Scientist: The target is large ribosomal subunit protein bL9 from Thermosipho melanesiensis.

Target sequence: MKVVLLKDVSKIGKKGEIKNVSDGYARNYLIPKGLALEATPRVLKRLEAEKRKKEEEKIQIKTQNEELLKMLKKFLYKIPVKAGESGKLFGALTNSDIAKAVEKIADVNIDKKFIVLEKPIKEIGMYDVLVRLPEGVSGKIKVEVIQEGKN

Starting binder: GMTDLELVEAIVQAIERALTALDEGESLTVPYWTAKMKAEALADQNPGLDRLRRGVRRVMDAAKDGDEARTRRELRALLADLLAEEDRLAA

Co-folded model of the target and the binder:
């Protein structure tokens, strides 16, 4: 019997592979356990359509991530902070603080996990901050940390 | 530009992705942003559909409050409204 594997099966093959196995092994073990389906033309056509649909969805998600990033890059994220005379912040600016500024300025409720900040920002200045979205989409947004009450 | 039906279909898909993301503990950022942009475009073309823009805002407010149950309820309510609109436009 020709079967298509739904999961990796030791000594048989990997998920998605088509294998010839004994009818008894297929009917009494692989199929009942949900490890394989009979590789009929109808089953293969359905699985290929599902694979194509998943690939199309992946492309859509990547495109949406690219559009979101392009929109986020249109803004300068000015973040007023309290700092001393040296320009050092009394506290530190984190990815959470940057996510809040993005929400306020771009009207996007961005998950802070997408803002990659190797270490907290501790000084006034201009920063290129990495945004890393799913599906390999990344880029930098411009953050300007300014002293509260200064132009 | 996108037709009204195309916009509604895109918003439905984005809401469904958001509900799935809630179930899986994944980020809502992208599906929510997608739904918001399409709902705003639809409302701009159709003043009678401004309630859909407000529906998306209610989802955002619930999510910002950290209220997962309310977020899910608002997403489902918005989905029901959009599915009804989809049926009307497809008729």
């Amino acid at each position: 019997m020709k079967v298509v594997l739904l999961k990796d099966v030791s000594k048989i093959g990997k998920k998605g592979e088509i294998k010839n196995v004994s009818d008894g092994y297929a009917r009494n073990y692989l199929i009942p356990k949900g490890l394989a389906l009979e590789a009929t033309p109808r089953v293969l056509k359905r699985l290929e359509a599902e694979k194509r649909k998943k690939e199309e969805e992946k492309i859509q998600i990547k495109t949406q991530n690219e559009e979101l990033l392009k929109m986020l890059k249109k803004f300068l994220y000015k973040i007023p902070v309290k700092a001393g005379e040296s320009g050092k912040l009394f506290g530190a600016l984190t990815n959470s603080d940057i996510a809040k500024a993005v929400e306020k300025i771009a009207d996007v409720n961005i998950d802070k996990k997408f803002i990659v900040l190797e270490k907290p920002i501790k000084e006034i200045g201009m920063y290129d901050v990495l945004v890393r979205l799913p599906e390999g989409v990344s880029g930098k947004i411009k953050v300007e940390v300014i002293q509260e009450g200064k132009n | 530009g996108m037709t009204d039906l195309e916009l509604v279909e895109a918003i439905v898909q984005a809401i469904e992705r958001a509900l799935t993301a809630l179930d899986e503990g994944e980020s809502l950022t992208v599906p929510y942003w997608t739904a918001k942009m399409k709902a705003e475009a639809l409302a701009d073309q159709n003043p009678g559909l401004d309630r859909l823009r407000r529906g998306v805002r209610r989802v955002m407010d619930a999510a910002k409050d950290g209220d997962e149950a309310r977020t899910r309820r608002e997403l489902r309510a918005l989905l029901a409204d959009l599915l009804a609109e989809e049926d009307r436009l497809a008729a």

Colleague: All the structures and binding effects here are computed, not measured.

Scientist: What do T29→H and K36→N do to the starting binder?

Colleague: They are predicted to diminish binding sharply. Binder T29 hydrogen-bonds to the target backbone at N109 and D111 and nestles against I110 and F114, while binder K36 forms a salt bridge with target D107. Histidine may fit poorly and asparagine lacks the charge, but the variant has no reliable pose to inspect.

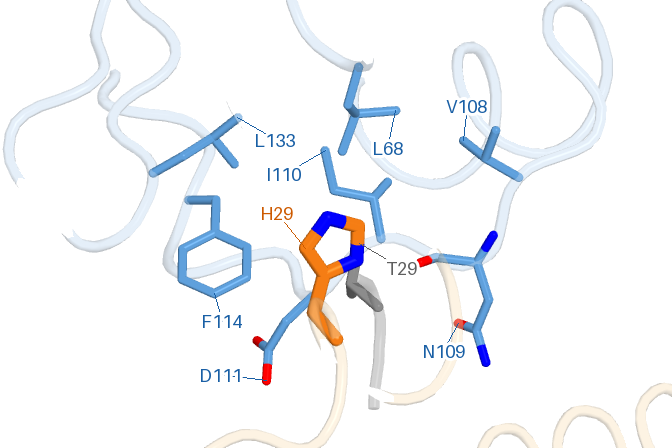
T29→H near target N109, I110, D111 and F114, with the old side chain gray, the new one orange and target residues blue. Only one of the repeated predictions is pictured each time, with dashes for its possible hydrogen bonds; the discussion ignores those that don't recur across predictions.

Scientist: And T29→F with T71→V?

Colleague: Predicted binding is far weaker, with no dependable placement. Binder T71 has no consistent target contact, so suspicion falls on position 29, where phenylalanine adds bulk and removes the hydrogen-bonding hydroxyl.

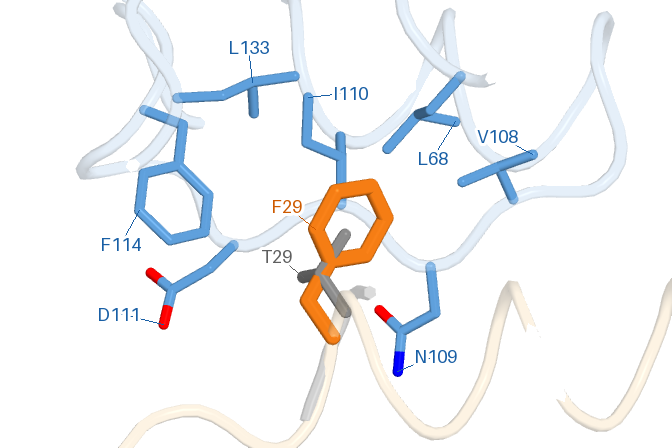
T29→F among target L68, N109, I110, D111 and F114.

Scientist: What about E26→D?

Colleague: Predicted binding is essentially unchanged. The binder's loop glutamate only grazes target K113, so little seems lost when the shorter aspartate makes no lasting contact.

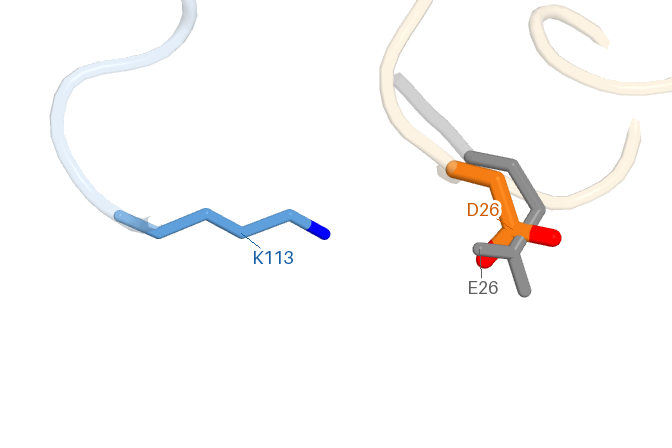
E26→D beside target K113.

Scientist: How does T29→W fare with R57→N?

Colleague: The pair is predicted to diminish binding greatly, leaving the pose uncertain. Tryptophan probably overfills threonine's site, and asparagine cannot replace binder R57's salt bridge to target D107. Either could be responsible.

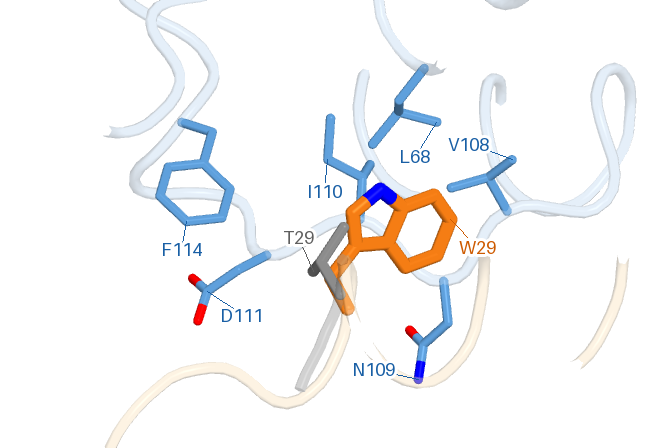
T29→W overlaid on the earlier pose, near target N109, I110, D111 and F114.

Scientist: And A63→V alone?

Colleague: Predicted binding stays about level. Valine, like alanine, merely brushes target N109.

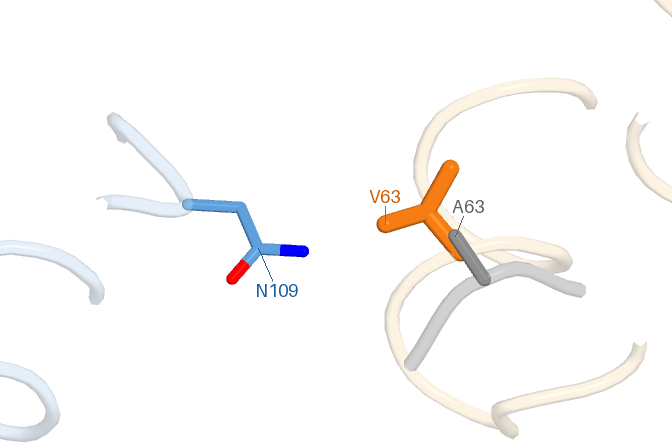
A63→V beside target N109.

Scientist: What happens with R17→Q and T29→F?

Colleague: Predicted binding is much weaker, and no convincing pose emerges. Binder R17 only skims target Q60 and Q64 beforehand. Both trials containing F29 fare badly, which implicates the lost threonine, though neither isolates it.

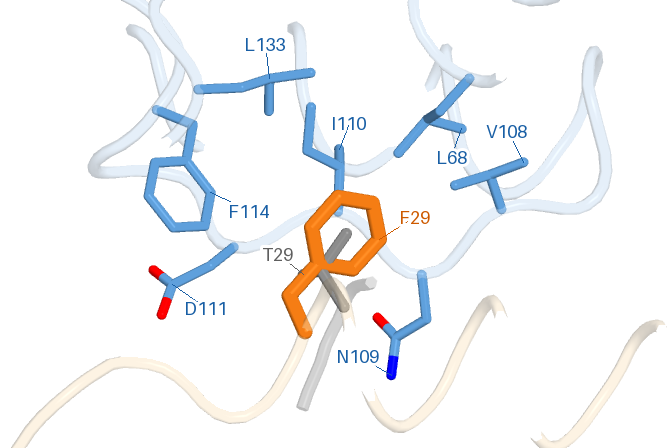
T29→F with target V108, N109, I110, D111 and F114.

Scientist: What about T34→Q with A63→I?

Colleague: Together they are predicted to boost binding. In the binder's second helix, glutamine keeps threonine's contact with target Q64 and reaches E67 with a hydrogen bond. In the third, isoleucine rests against target N109, which alanine hardly reaches. Either extension may help. This variant replaces the start as the template, the best design so far, on which trials are built and judged.

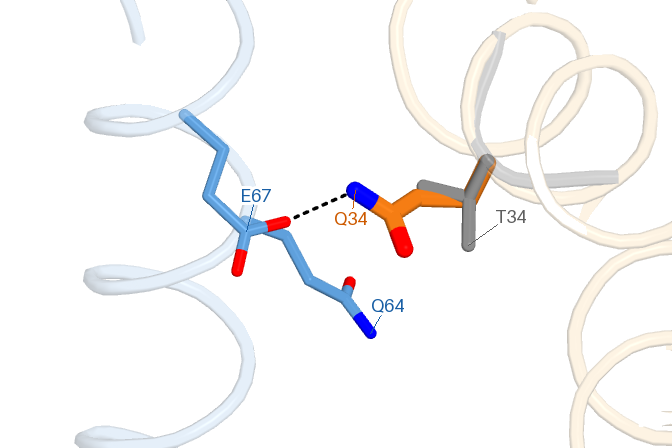
T34→Q beside target Q64 and E67.

Scientist: On that template, what do S27→K and M60→R do?

Colleague: They make predicted binding far weaker, without a trustworthy pose. In the template, binder S27 lies against target D111 and F114, and binder M60 against target D107. Positive charges look complementary to those aspartates, but these long side chains may not fit.

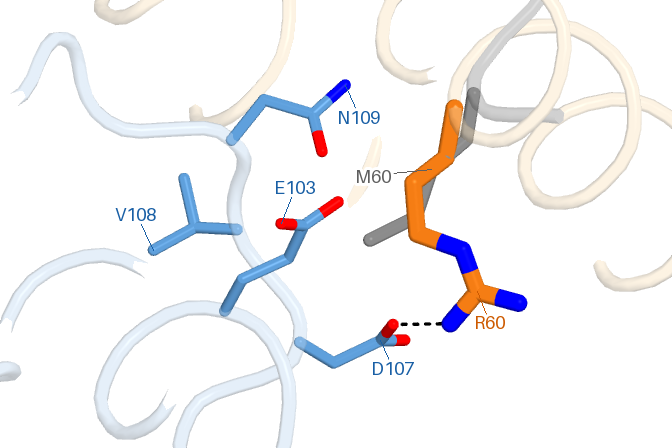
M60→R near target E103, D107, V108 and N109.

Scientist: And K36→I by itself?

Colleague: It is predicted to diminish binding severely, and the binder cannot be placed reliably. Isoleucine cannot form lysine's salt bridge with target D107. As this substitution stands alone, it suggests that the charge pair matters.

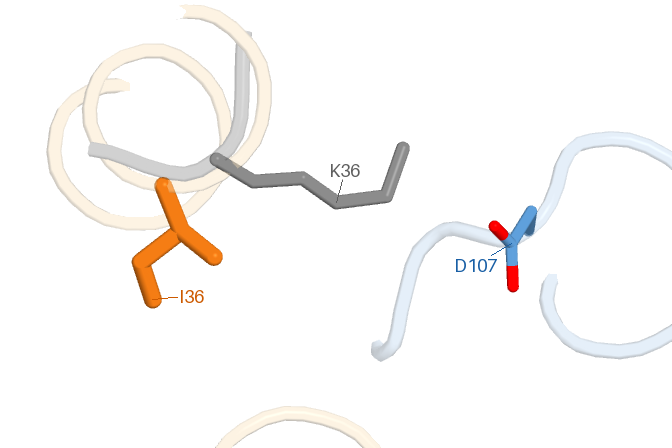
K36→I overlaid on the earlier pose, beside target D107.

Scientist: What does K64→R give?

Colleague: Stronger predicted binding, so it joins the template. Both side chains lie against target E103 and form a salt bridge with it, so the benefit may be indirect. Binder K36 now presses against target D107, and binder M60 gains a backbone hydrogen bond with target N109. Meanwhile, binder Q13 loses its hydrogen bond to target Q60, and binder S27 its contact with target D111.

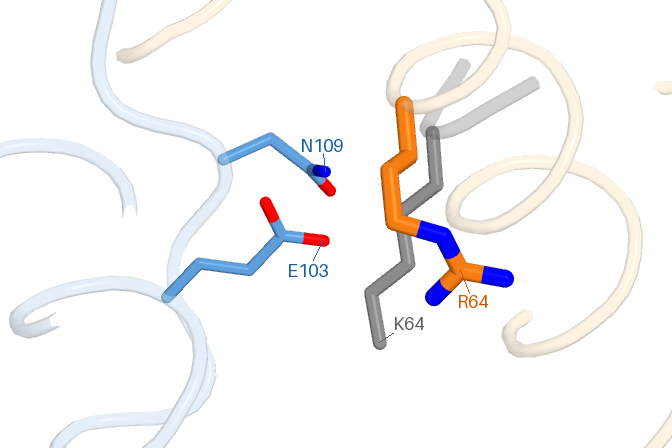
K64→R near target E103 and N109.

Scientist: Suppose S27→D is combined with R64→K?

Colleague: Predicted binding becomes much weaker. Aspartate keeps serine's contact with target F114 but puts a negative charge near D111. Repulsion may explain why binder T29 loses its hold on both residues. The restored lysine also barely reaches target E103, losing the salt bridge, so both substitutions may contribute.

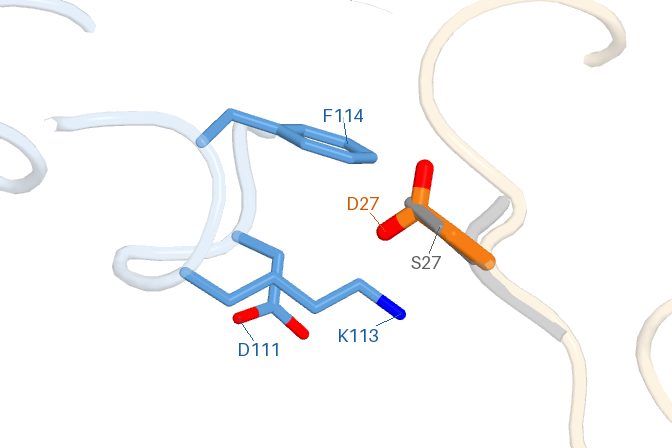
S27→D beside target D111, K113 and F114.

Scientist: How about V30→T with Y32→I?

Colleague: This pair is predicted to boost binding and is carried forward. Threonine trades valine's packing against target Q64 and N65 for a hydrogen bond to N65, plausibly suiting that polar patch. Isoleucine grazes target N109, whereas tyrosine has no stable contact. Binder Q13 regains its bond to target Q60, although binder Q34 loses its bond to target E67, and binder M60 and R64 lose some packing. Neither substitution can be credited alone.

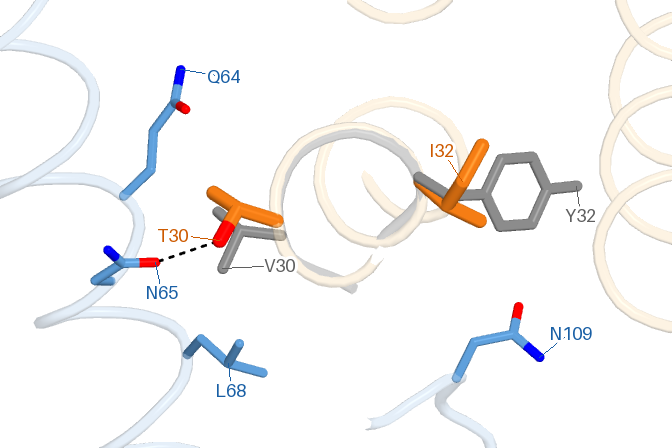
V30→T and Y32→I near target Q64, N65, L68 and N109.

Scientist: And I32→T?

Colleague: Predicted binding hardly moves, so the template keeps isoleucine. Either side chain just brushes target N109, and binder T29's added contact with that residue brings no evident benefit.

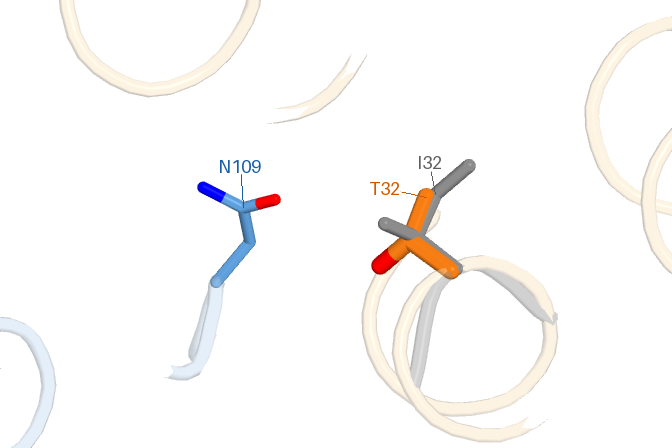
I32→T beside target N109.

Scientist: What comes of Q34→F with M60→F?

Colleague: Predicted binding is about the same, and the template stands. Binder F34 rests on target Q64 as glutamine does. Binder F60 retains methionine's contacts with target V108 and N109, including the backbone hydrogen bond, and adds D107. Both rings appear tolerated.

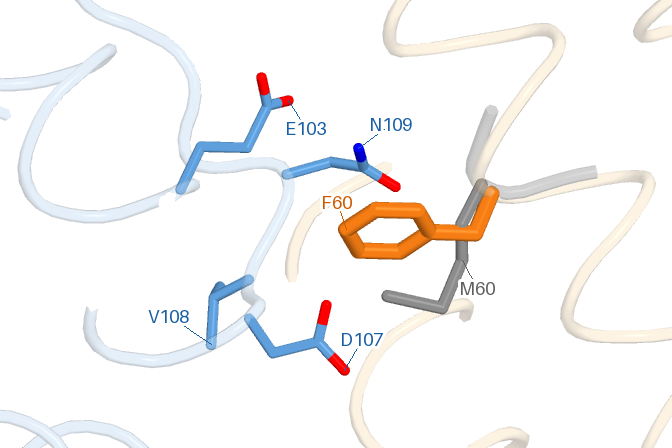
M60→F among target E103, D107, V108 and N109.

Scientist: And S27→E with M60→Y?

Colleague: These are predicted to diminish binding substantially. Glutamate keeps the contact with target F114 and adds P134, but its charge may be unwelcome around D111. Tyrosine hydrogen-bonds to target D107, while the backbone bond with N109 disappears. Hydrogen bonds to target Q60 and N65 also go, though one forms to Q64. The cause could lie with either substitution.

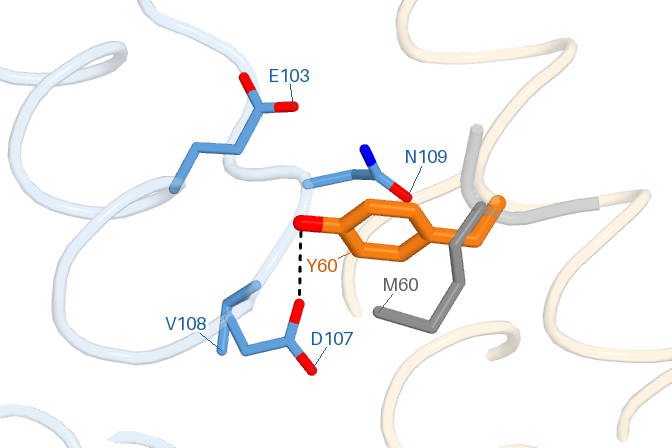
M60→Y among target E103, D107, V108 and N109.

Scientist: What does K36→I do on the current template?

Colleague: Predicted binding is far weaker, with no credible pose. Here the lysine lies against target D107, pairs with its charge and hydrogen-bonds to its backbone. Isoleucine's side chain can supply neither polar interaction, which probably explains the loss.

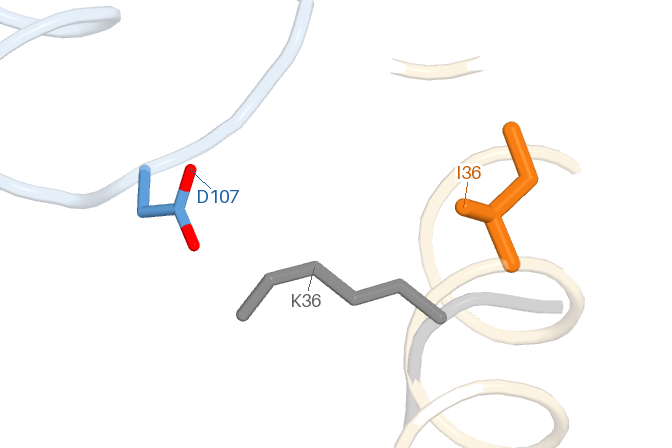
K36→I superimposed on the earlier pose, next to target D107.

Scientist: Which design comes out best overall?

Colleague: The one carrying V30→T, Y32→I, T34→Q, A63→I and K64→R, whose predicted binding is far stronger than the start's.

Its sequence is: GMTDLELVEAIVQAIERALTALDEGESLTTPIWQAKMKAEALADQNPGLDRLRRGVRRVMDAIRDGDEARTRRELRALLADLLAEEDRLAA

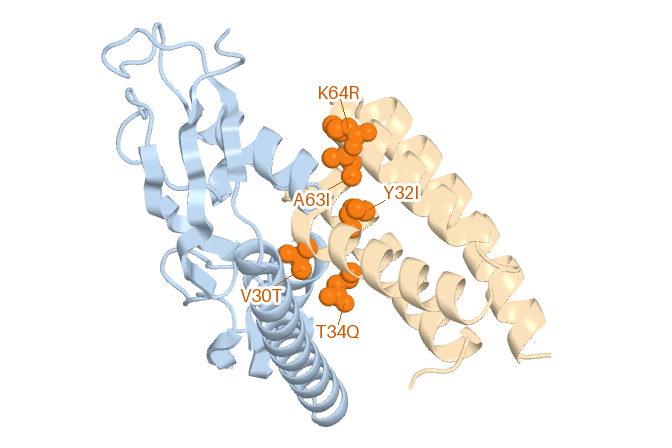
The final complex, with the target pale blue, the binder pale orange and side chains that differ from the start as orange spheres.

Scientist: So what does this target want from a binder?

Colleague: The predictions favor a small hydrogen-bonding threonine at binder position 29, against the target backbone at N109 and D111, and a lysine at 36, which joins binder R57 in pairing with target D107. Binder W33, never varied, covers target L68, M71 and V108. Binder position 60 accepts hydrophobic methionine or phenylalanine against target V108 and N109.

Around that core, the favored binder has polar T30 and Q34 facing target N65 and Q64, and I63 against target N109, though each comes from a paired substitution. Arginine is preferred to lysine at 64, despite making no steady contact in the final model.

Avoid removing the binder's positive charge at 36. On the less certain evidence of paired substitutions, also avoid rings at 29, charged replacements for S27, and arginine or tyrosine at 60.